The target was a DUF2584 domain-containing protein from Bacillaceae.

Target sequence: MSMPMSIEWKLLTHGREKRLLHQQNMFEIEFSGYKLFPINQEIEIKRHHDSDQIGSGKIVEISWKEERTVCTYQLLSLYNVN

Starting nanobody, numbered sequentially along the chain: EVQLVESGGGLVQPGGSLRLSCAASGFPVDEYLLSWVRQAPGKGLEWIGRIDFFGNTNYNPSLKSLVTISRDNSKNTLYLQMNSLRAEDTATYYCATGEGIYSDIESMTYWGQGTTVTVSS

Predicted structure:
């Protein structure tokens, strides 16, 4: 594992997540660069840096390859954001 | 192929009740965030409510007492129960969804054709 470039405490989706069908509200998201997130802990989910929290999730897997980070996470809750 | 088809609209008397259906194909209804939206003649789109992946519902506060959203996973169908209907509830009713977890109208990429409800004596 190469050295991470950033440590993240919130999941910023920018609408780029993909649902993994038939897997209990599991999603996959890809980021540029190397990012480290808390694993198996509840993490805040936001659409954009300046937006309100839209829900919470739990990252179950992080993969790093070729300056990209892929997270697999389970959605735990959705907030009332319209 | 994702497809949504609304049905159950028609003419109803003031004070009446009506249940609309939204038959989904190409995806399981319990894996998408599904919404009902309506458009009265000459008006903009008005979000009614949603049912999420956990079965929890959230409603437009102005409509909360008049509507109930439910789904039947075995029939892959979303429902909108409307009660105590008024002339102002005359509109075309749509079910809609998107790829993510967002319920704003701009995030909805899959729409049904709509079903029209007319409340008139």
């Amino acid at each position: 594992m190469s050295m991470p470039m950033s440590i993240e405490w919130k999941l910023l989706t920018h609408g780029r997540e993909k649902r993994l069908l038939h897997q209990q509200n599991m999603f996959e998201i890809e980021f540029s660069g190397y990012k480290l997130f808390p694993i198996n802990q509840e993490i805040e989910i936001k659409r954009h840096h300046d937006s309100d929290q839209i829900g919470s999730g739990k990252i179950v897997e992080i993969s790093w390859k070729e300056e990209r980070t892929v997270c697999t996470y389970q959605l735990l809750s959705l907030y009332n954001v319209n | 192929e994702v497809q949504l088809v609304e049905s159950g609209g028609g003419l109803v008397q003031p004070g009446g009740s009506l249940r609309l259906s939204c038959a989904a194909s190409g995806f399981p209804v319990d894996e998408y965030l599904l919404s009902w939206v309506r458009q009265a003649p000459g008006k903009g789109l008005e979000w009614i409510g949603r049912i999420d992946f956990f079965g929890n519902t959230n409603y437009n506060p102005s409509l909360k007492s008049l509507v109930t959203i439910s789904r039947d996973n075995s029939k892959n169908t979303l429902y909108l129960q409307m009660n105590s209907l008024r002339a102002e509830d005359t509109a075309t009713y749509y079910c809609a969804t998107g790829e993510g977890i967002y319920s704003d109208i701009e995030s909805m990429t899959y729409w049904g054709q709509g079903t029209t409800v007319t409340v008139s004596s």

Nothing here was measured; every structure and every outcome was a computed prediction.

## Candidate 1: position 54

Changing the binder's phenylalanine 54 to glycine was a predicted loss for binding. In the starting design, this CDR2 ring lay against a target strand, touching Leu75, Leu76 and Ser77. Glycine gave no reliable bound arrangement, perhaps because it removed that hydrophobic cover and loosened the loop. The starting design remained the parent.

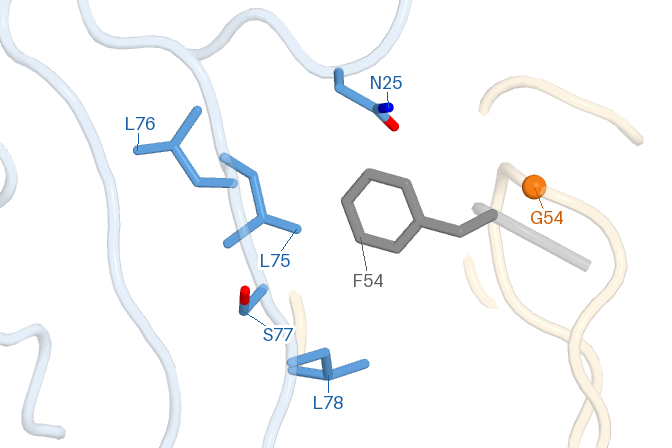
Phenylalanine 54 (gray, old) to glycine (orange, new), with target Asn25 and Leu75 through Leu78 in blue. In every panel, a dashed line is a polar contact in that particular model; the discussion ignores those that don't recur across predictions.

## Candidate 2: position 53

For the phenylalanine 53 to leucine variant, the predicted affinity improved. The ring had touched target Arg19, Asn25, Phe27, Leu75 and Leu78, whereas leucine kept only Asn25, Phe27 and Leu75. However, binder Phe54 now reached target Leu78, and binder Glu99 and Gly100 gained backbone hydrogen bonds to target Arg19, against which binder Glu31 stopped packing. A smaller hydrophobic side chain may have let the surrounding loops settle. This became the parent.

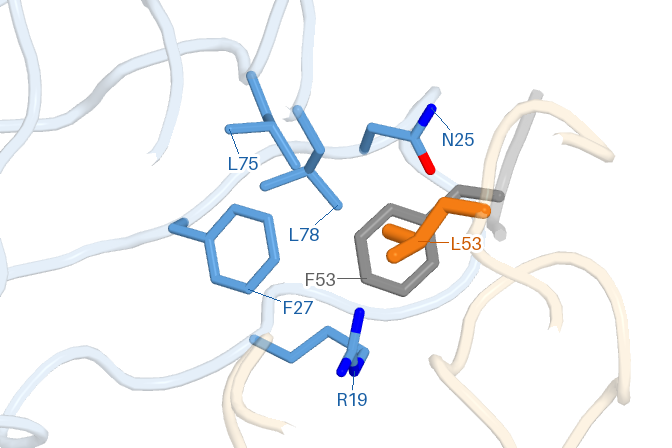
Phenylalanine 53 to leucine, among target Arg19, Asn25, Phe27, Leu75 and Leu78.

## Candidate 3: position 54

With phenylalanine 54 to tryptophan, the binder's modelled affinity fell. The larger ring kept the target strand from Leu75 to Leu78 and added Asn25, but binder Asp52 lost target Leu78, and binder Leu53 lost target Phe27. The extra bulk probably displaced its neighbours, and Phe54 was retained.

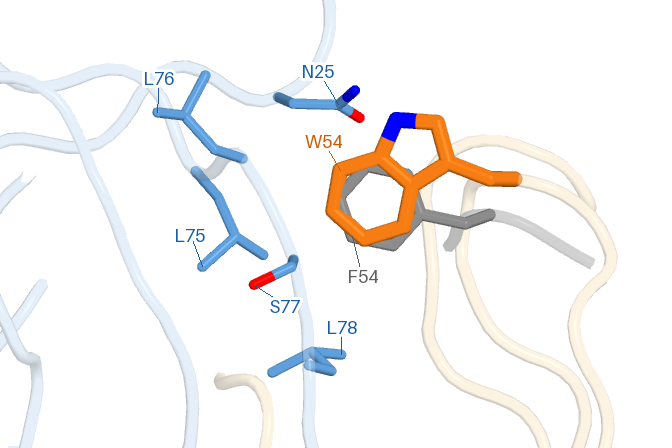
Phenylalanine 54 to tryptophan, beside target Asn25 and Leu75 through Leu78.

## Candidate 4: positions 50 and 101

Together, the arginine 50 to leucine and isoleucine 101 to valine substitutions enhanced predicted affinity. Arginine had hydrogen-bonded to the backbone of target Tyr79, while leucine found no consistent partner. In CDR3, valine kept target Phe27 and Leu78 but gave up Ile54 and Leu75. Binder Leu53 also lost target Phe27. These losses did not explain the improvement, and neither substitution could be credited alone. Both entered the new parent.

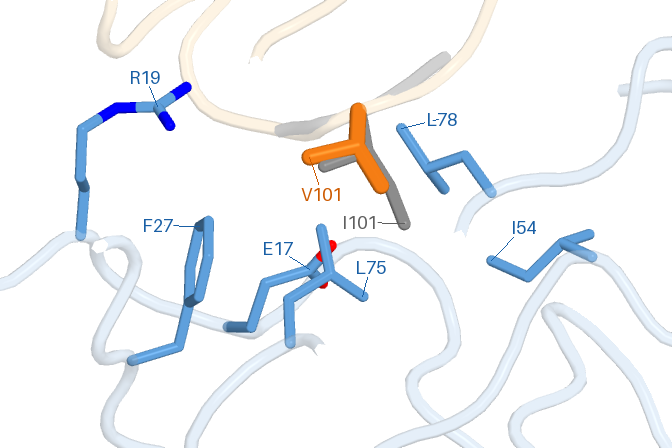
Isoleucine 101 to valine, near target Phe27, Ile54, Leu75 and Leu78.

## Candidate 5: positions 101 and 104

Valine 101 to isoleucine, paired with aspartate 104 to glutamate, was a large computed loss for binding. Isoleucine regained target Leu75, glutamate preserved the salt bridge to target Arg47, and binder Phe54 picked up target Asn25. The contacts offered no clear cause, although both side chains had grown. The parent stood.

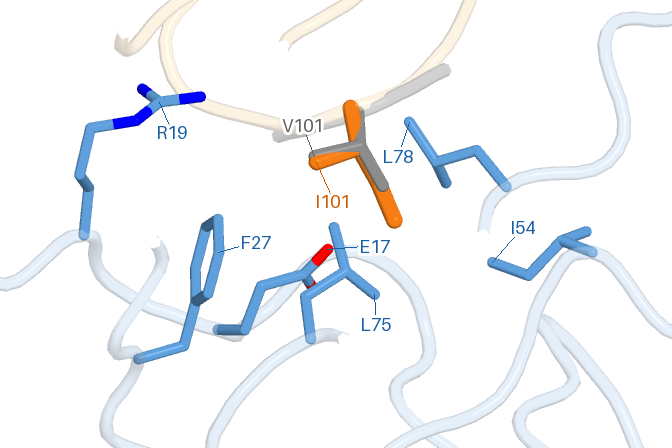
Valine 101 to isoleucine, near target Phe27, Leu75 and Leu78.

## Candidate 6: position 103

For the serine 103 to histidine variant, the expected affinity improved. Serine had only grazed Asn82, the target's last residue. Histidine rested against target Asn80, Val81 and Asn82 and hydrogen-bonded to Asn82, including through the backbone. Binder Asp52 gained a hydrogen bond to target Asn80, binder Asp104 packed against target Asn82, and binder Leu53 recovered target Phe27. A ring able both to pack and to hydrogen-bond seemed well suited to this largely polar tail. This became the parent.

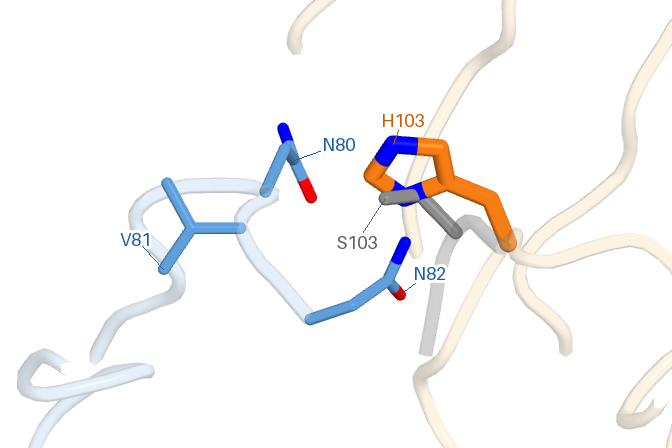
Serine 103 to histidine, beside target Asn80, Val81 and Asn82.

## Candidate 7: positions 31 and 53

With glutamate 31 to aspartate and leucine 53 to phenylalanine, predicted affinity fell sharply. Glutamate, in CDR1, had hydrogen-bonded to target Arg19 and His22, and leucine had touched target Asn25 and Phe27. The variant could not be placed convincingly, so the shorter acid, the bulkier ring or both might have been responsible. Neither was kept.

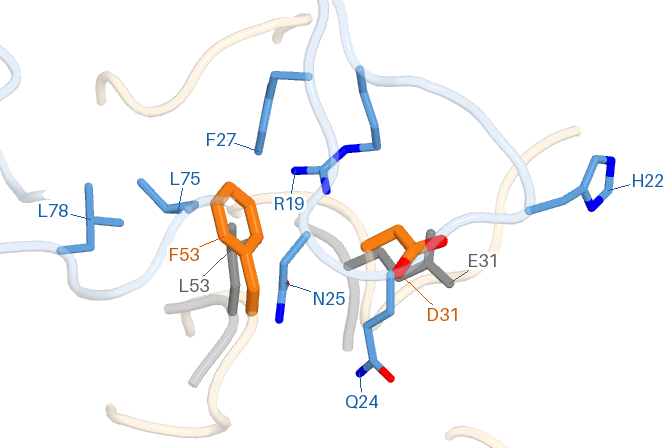
Glutamate 31 to aspartate and leucine 53 to phenylalanine, with target Arg19, His22, Asn25 and Phe27.

## Candidate 8: position 52

The aspartate 52 to glycine substitution greatly reduced modelled affinity. Aspartate had leaned on target Leu78 while hydrogen-bonding to Asn80, and without it no dependable complex emerged. Glycine has no side chain for either role and may also have made CDR2 too flexible. The parent kept Asp52.

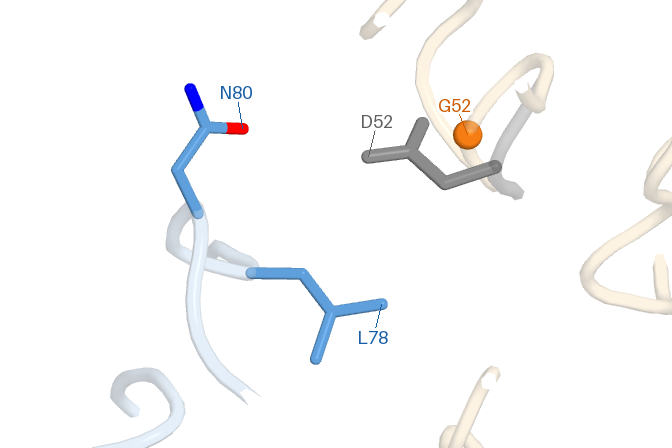
Aspartate 52 to glycine, near target Leu78 and Asn80.

## Candidate 9: position 50

Leucine 50 to isoleucine was a predicted loss for binding. In this parent, leucine touched target Asn80, a contact isoleucine did not sustain. Binder Asn58 and His103 gained hydrogen bonds to target Asn80 and Val81, respectively. But binder Asp52 lost its bond to target Asn80, and target Asn82 lost a backbone bond with binder His103 and packing with binder Asp104. Branching nearer the backbone apparently disturbed the hold on the tail, and leucine stayed.

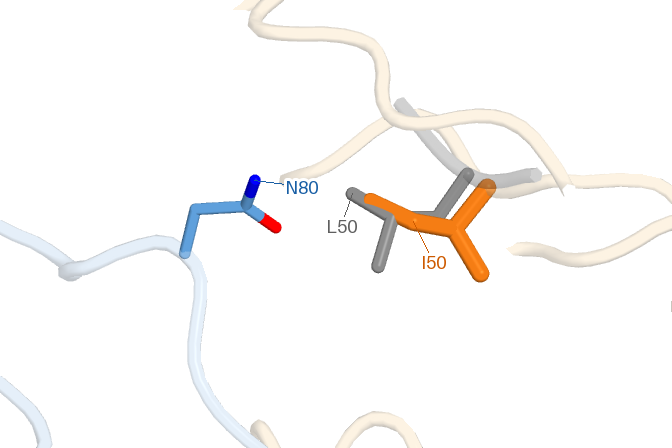
Leucine 50 to isoleucine, beside target Asn80.

## Candidate 10: positions 31 and 101

For the variant combining glutamate 31 to aspartate with valine 101 to isoleucine, computed affinity declined steeply. Aspartate traded the hydrogen bonds to target His22 for a salt bridge with Arg19 and contacts with Gln24 and Asn25. Isoleucine exchanged target Phe27 for Ile54 and Leu75. Binder Pro28, Tyr32 and Leu53 lost target His22, Leu21 and Phe27, respectively, suggesting a shifted interface. The two effects could not be separated, and both substitutions were dropped.

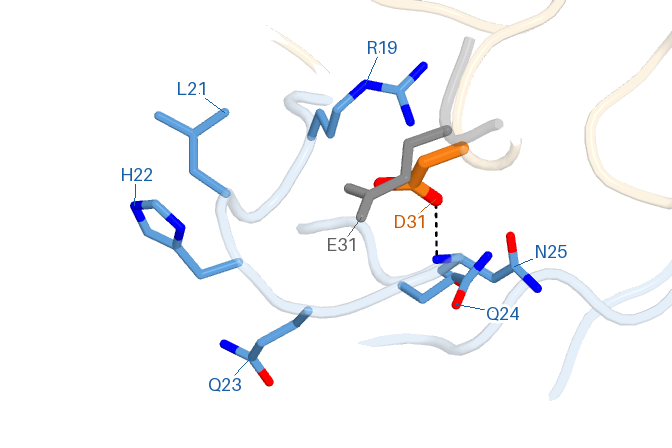
Glutamate 31 to aspartate, near target Arg19, His22, Gln24 and Asn25.

## Candidate 11: positions 99 and 104

With glutamate 99 to aspartate and aspartate 104 to threonine, expected affinity fell far below the parent's. Binder Glu99 had made a backbone hydrogen bond to target Arg19, and binder Asp104 had engaged target Arg47 and Asn82. No trustworthy binding geometry remained. Threonine cannot form the salt bridge, though either change could have contributed. The parent was unchanged.

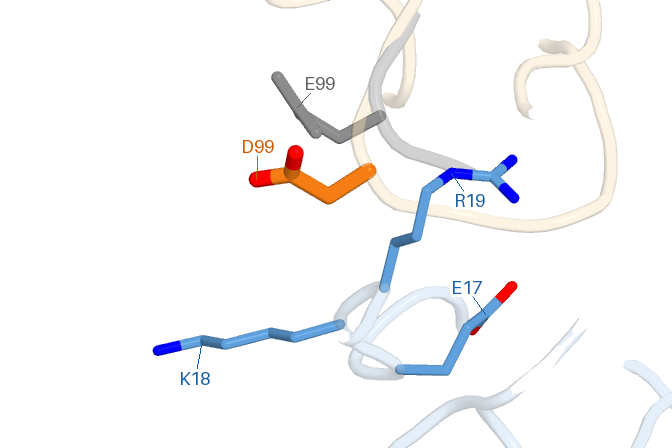
Glutamate 99 to aspartate, beside target Glu17, Lys18 and Arg19.

## Candidate 12: position 50

The leucine 50 to threonine substitution reduced predicted affinity. Threonine lost leucine's contact with target Asn80, and hydrogen bonds vanished between binder Asp52 and target Asn80 and between binder Ser107 and target Arg47. Like isoleucine, threonine branches close to the backbone and may have lacked the shape to reach the tail. It was set aside.

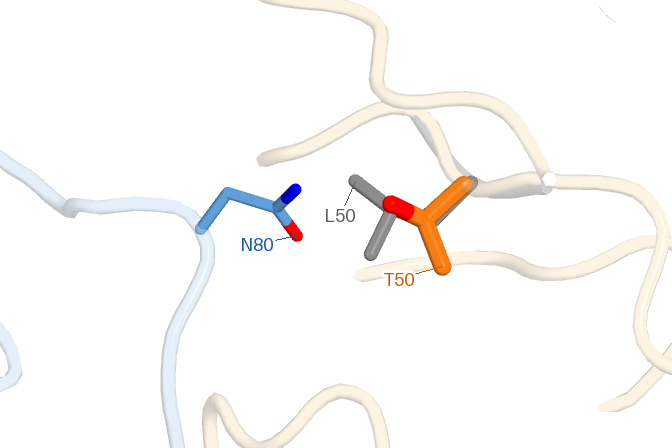
Leucine 50 to threonine, beside target Asn80.

## Candidate 13: position 104

Aspartate 104 to glutamate, on its own, was a large modelled loss for binding. The salt bridge to target Arg47 survived, but the packing and backbone hydrogen bond with Asn82 disappeared. Binder His103 and Ser107 also lost hydrogen bonds to target Asn82 and Arg47, respectively. Length therefore seemed to matter even with charge preserved, which might also account for candidate 5. Aspartate stayed.

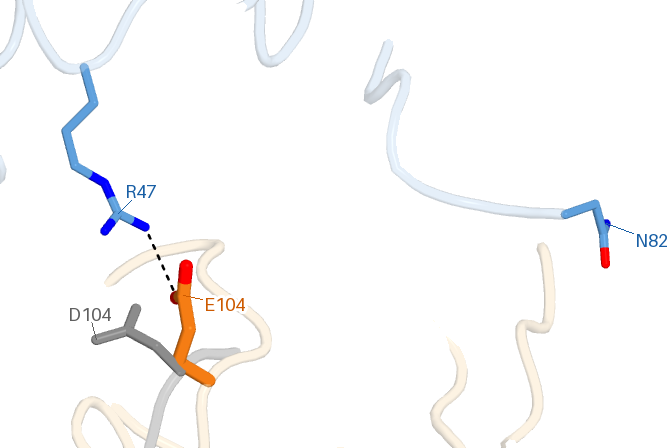
Aspartate 104 to glutamate, with target Arg47 and Asn82.

## Candidate 14: position 52

For the aspartate 52 to serine variant, predicted affinity declined sharply. Serine only brushed target Leu78 and lost the hydrogen bond to Asn80. Binder Leu50 and His103 also left target Asn80, and binder Leu53 left target Phe27. Alongside the glycine result, this suggested that aspartate organized the surrounding contacts, and the parent retained it.

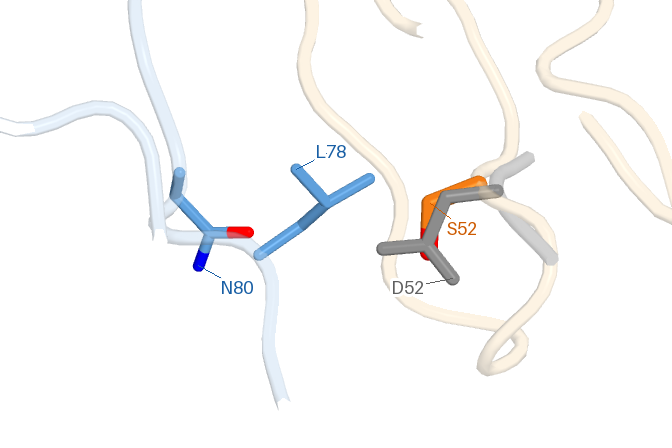
Aspartate 52 to serine, near target Leu78 and Asn80.

## Candidate 15: position 50

With leucine 50 to arginine, computed affinity fell steeply. Restoring the starting residue in place of the leucine that touched target Asn80 left no well-defined complex. A long, charged side chain may no longer have fitted once binder His103 lay against the tail. The reversion was discarded.

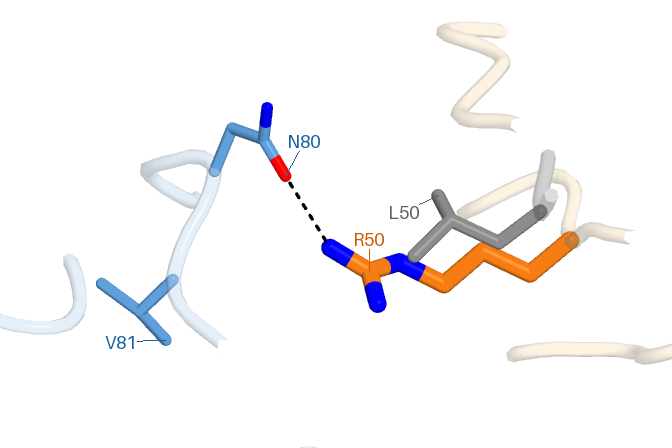
Leucine 50 to arginine, near target Asn80 and Val81.

## Candidate 16: position 53

The leucine 53 to tryptophan substitution greatly reduced predicted affinity. Leucine had nestled against target Asn25 and Phe27, whereas tryptophan yielded no credible placement. Since leucine had also outperformed phenylalanine, this site probably had little room for aromatic bulk. Leucine remained.

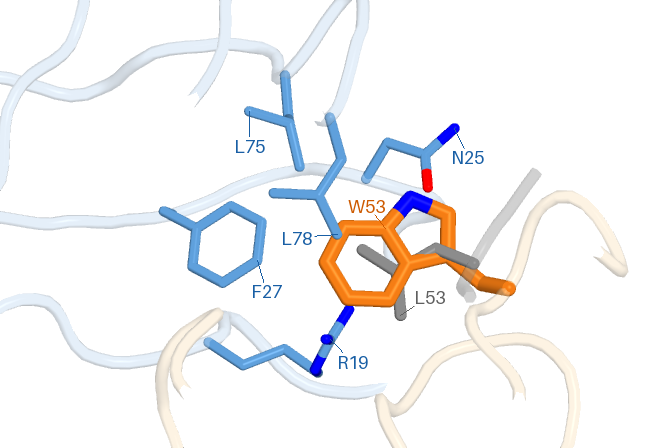
Leucine 53 to tryptophan, among target Arg19, Asn25, Phe27, Leu75 and Leu78.

## What the predictions favored

The best design was candidate 6, carrying arginine 50 to leucine, phenylalanine 53 to leucine, isoleucine 101 to valine and serine 103 to histidine. It was predicted to bind far better than the start, with moderate confidence in its interface.

Final sequence: EVQLVESGGGLVQPGGSLRLSCAASGFPVDEYLLSWVRQAPGKGLEWIGLIDLFGNTNYNPSLKSLVTISRDNSKNTLYLQMNSLRAEDTATYYCATGEGVYHDIESMTYWGQGTTVTVSS

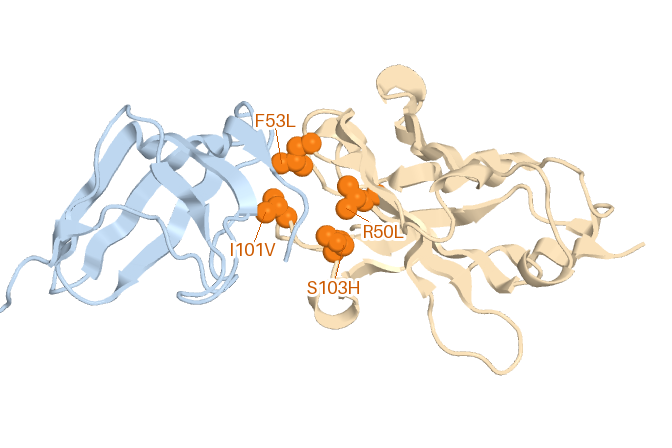
The final complex, with the target pale blue, the binder pale orange and the substituted side chains as orange spheres.

Against the target's strands, around Phe27 and Leu75 through Leu78, the predictions favored hydrophobic binder residues of closely matched size: leucine at 53, phenylalanine at 54 and, less certainly because it was never tested alone, valine at 101. At the target's tail, they favored leucine at 50, a hydrogen-bonding aspartate at 52, a polar histidine ring at 103 and a short acid at 104 that engaged both target Arg47 and Asn82. Binder Glu31 held target Arg19 and His22, while binder Tyr102, never varied, hydrogen-bonded to target Thr13 and Glu17.

The predictions disfavored aromatic rings at binder position 53, glycine or tryptophan at 54, glycine or serine at 52, glutamate at 104, and arginine or beta-branched residues at 50. Aspartate at 31 fared poorly too, though only in paired substitutions. Overall, a side chain that preserved its neighbours' contacts often did better than one that simply touched more of the target.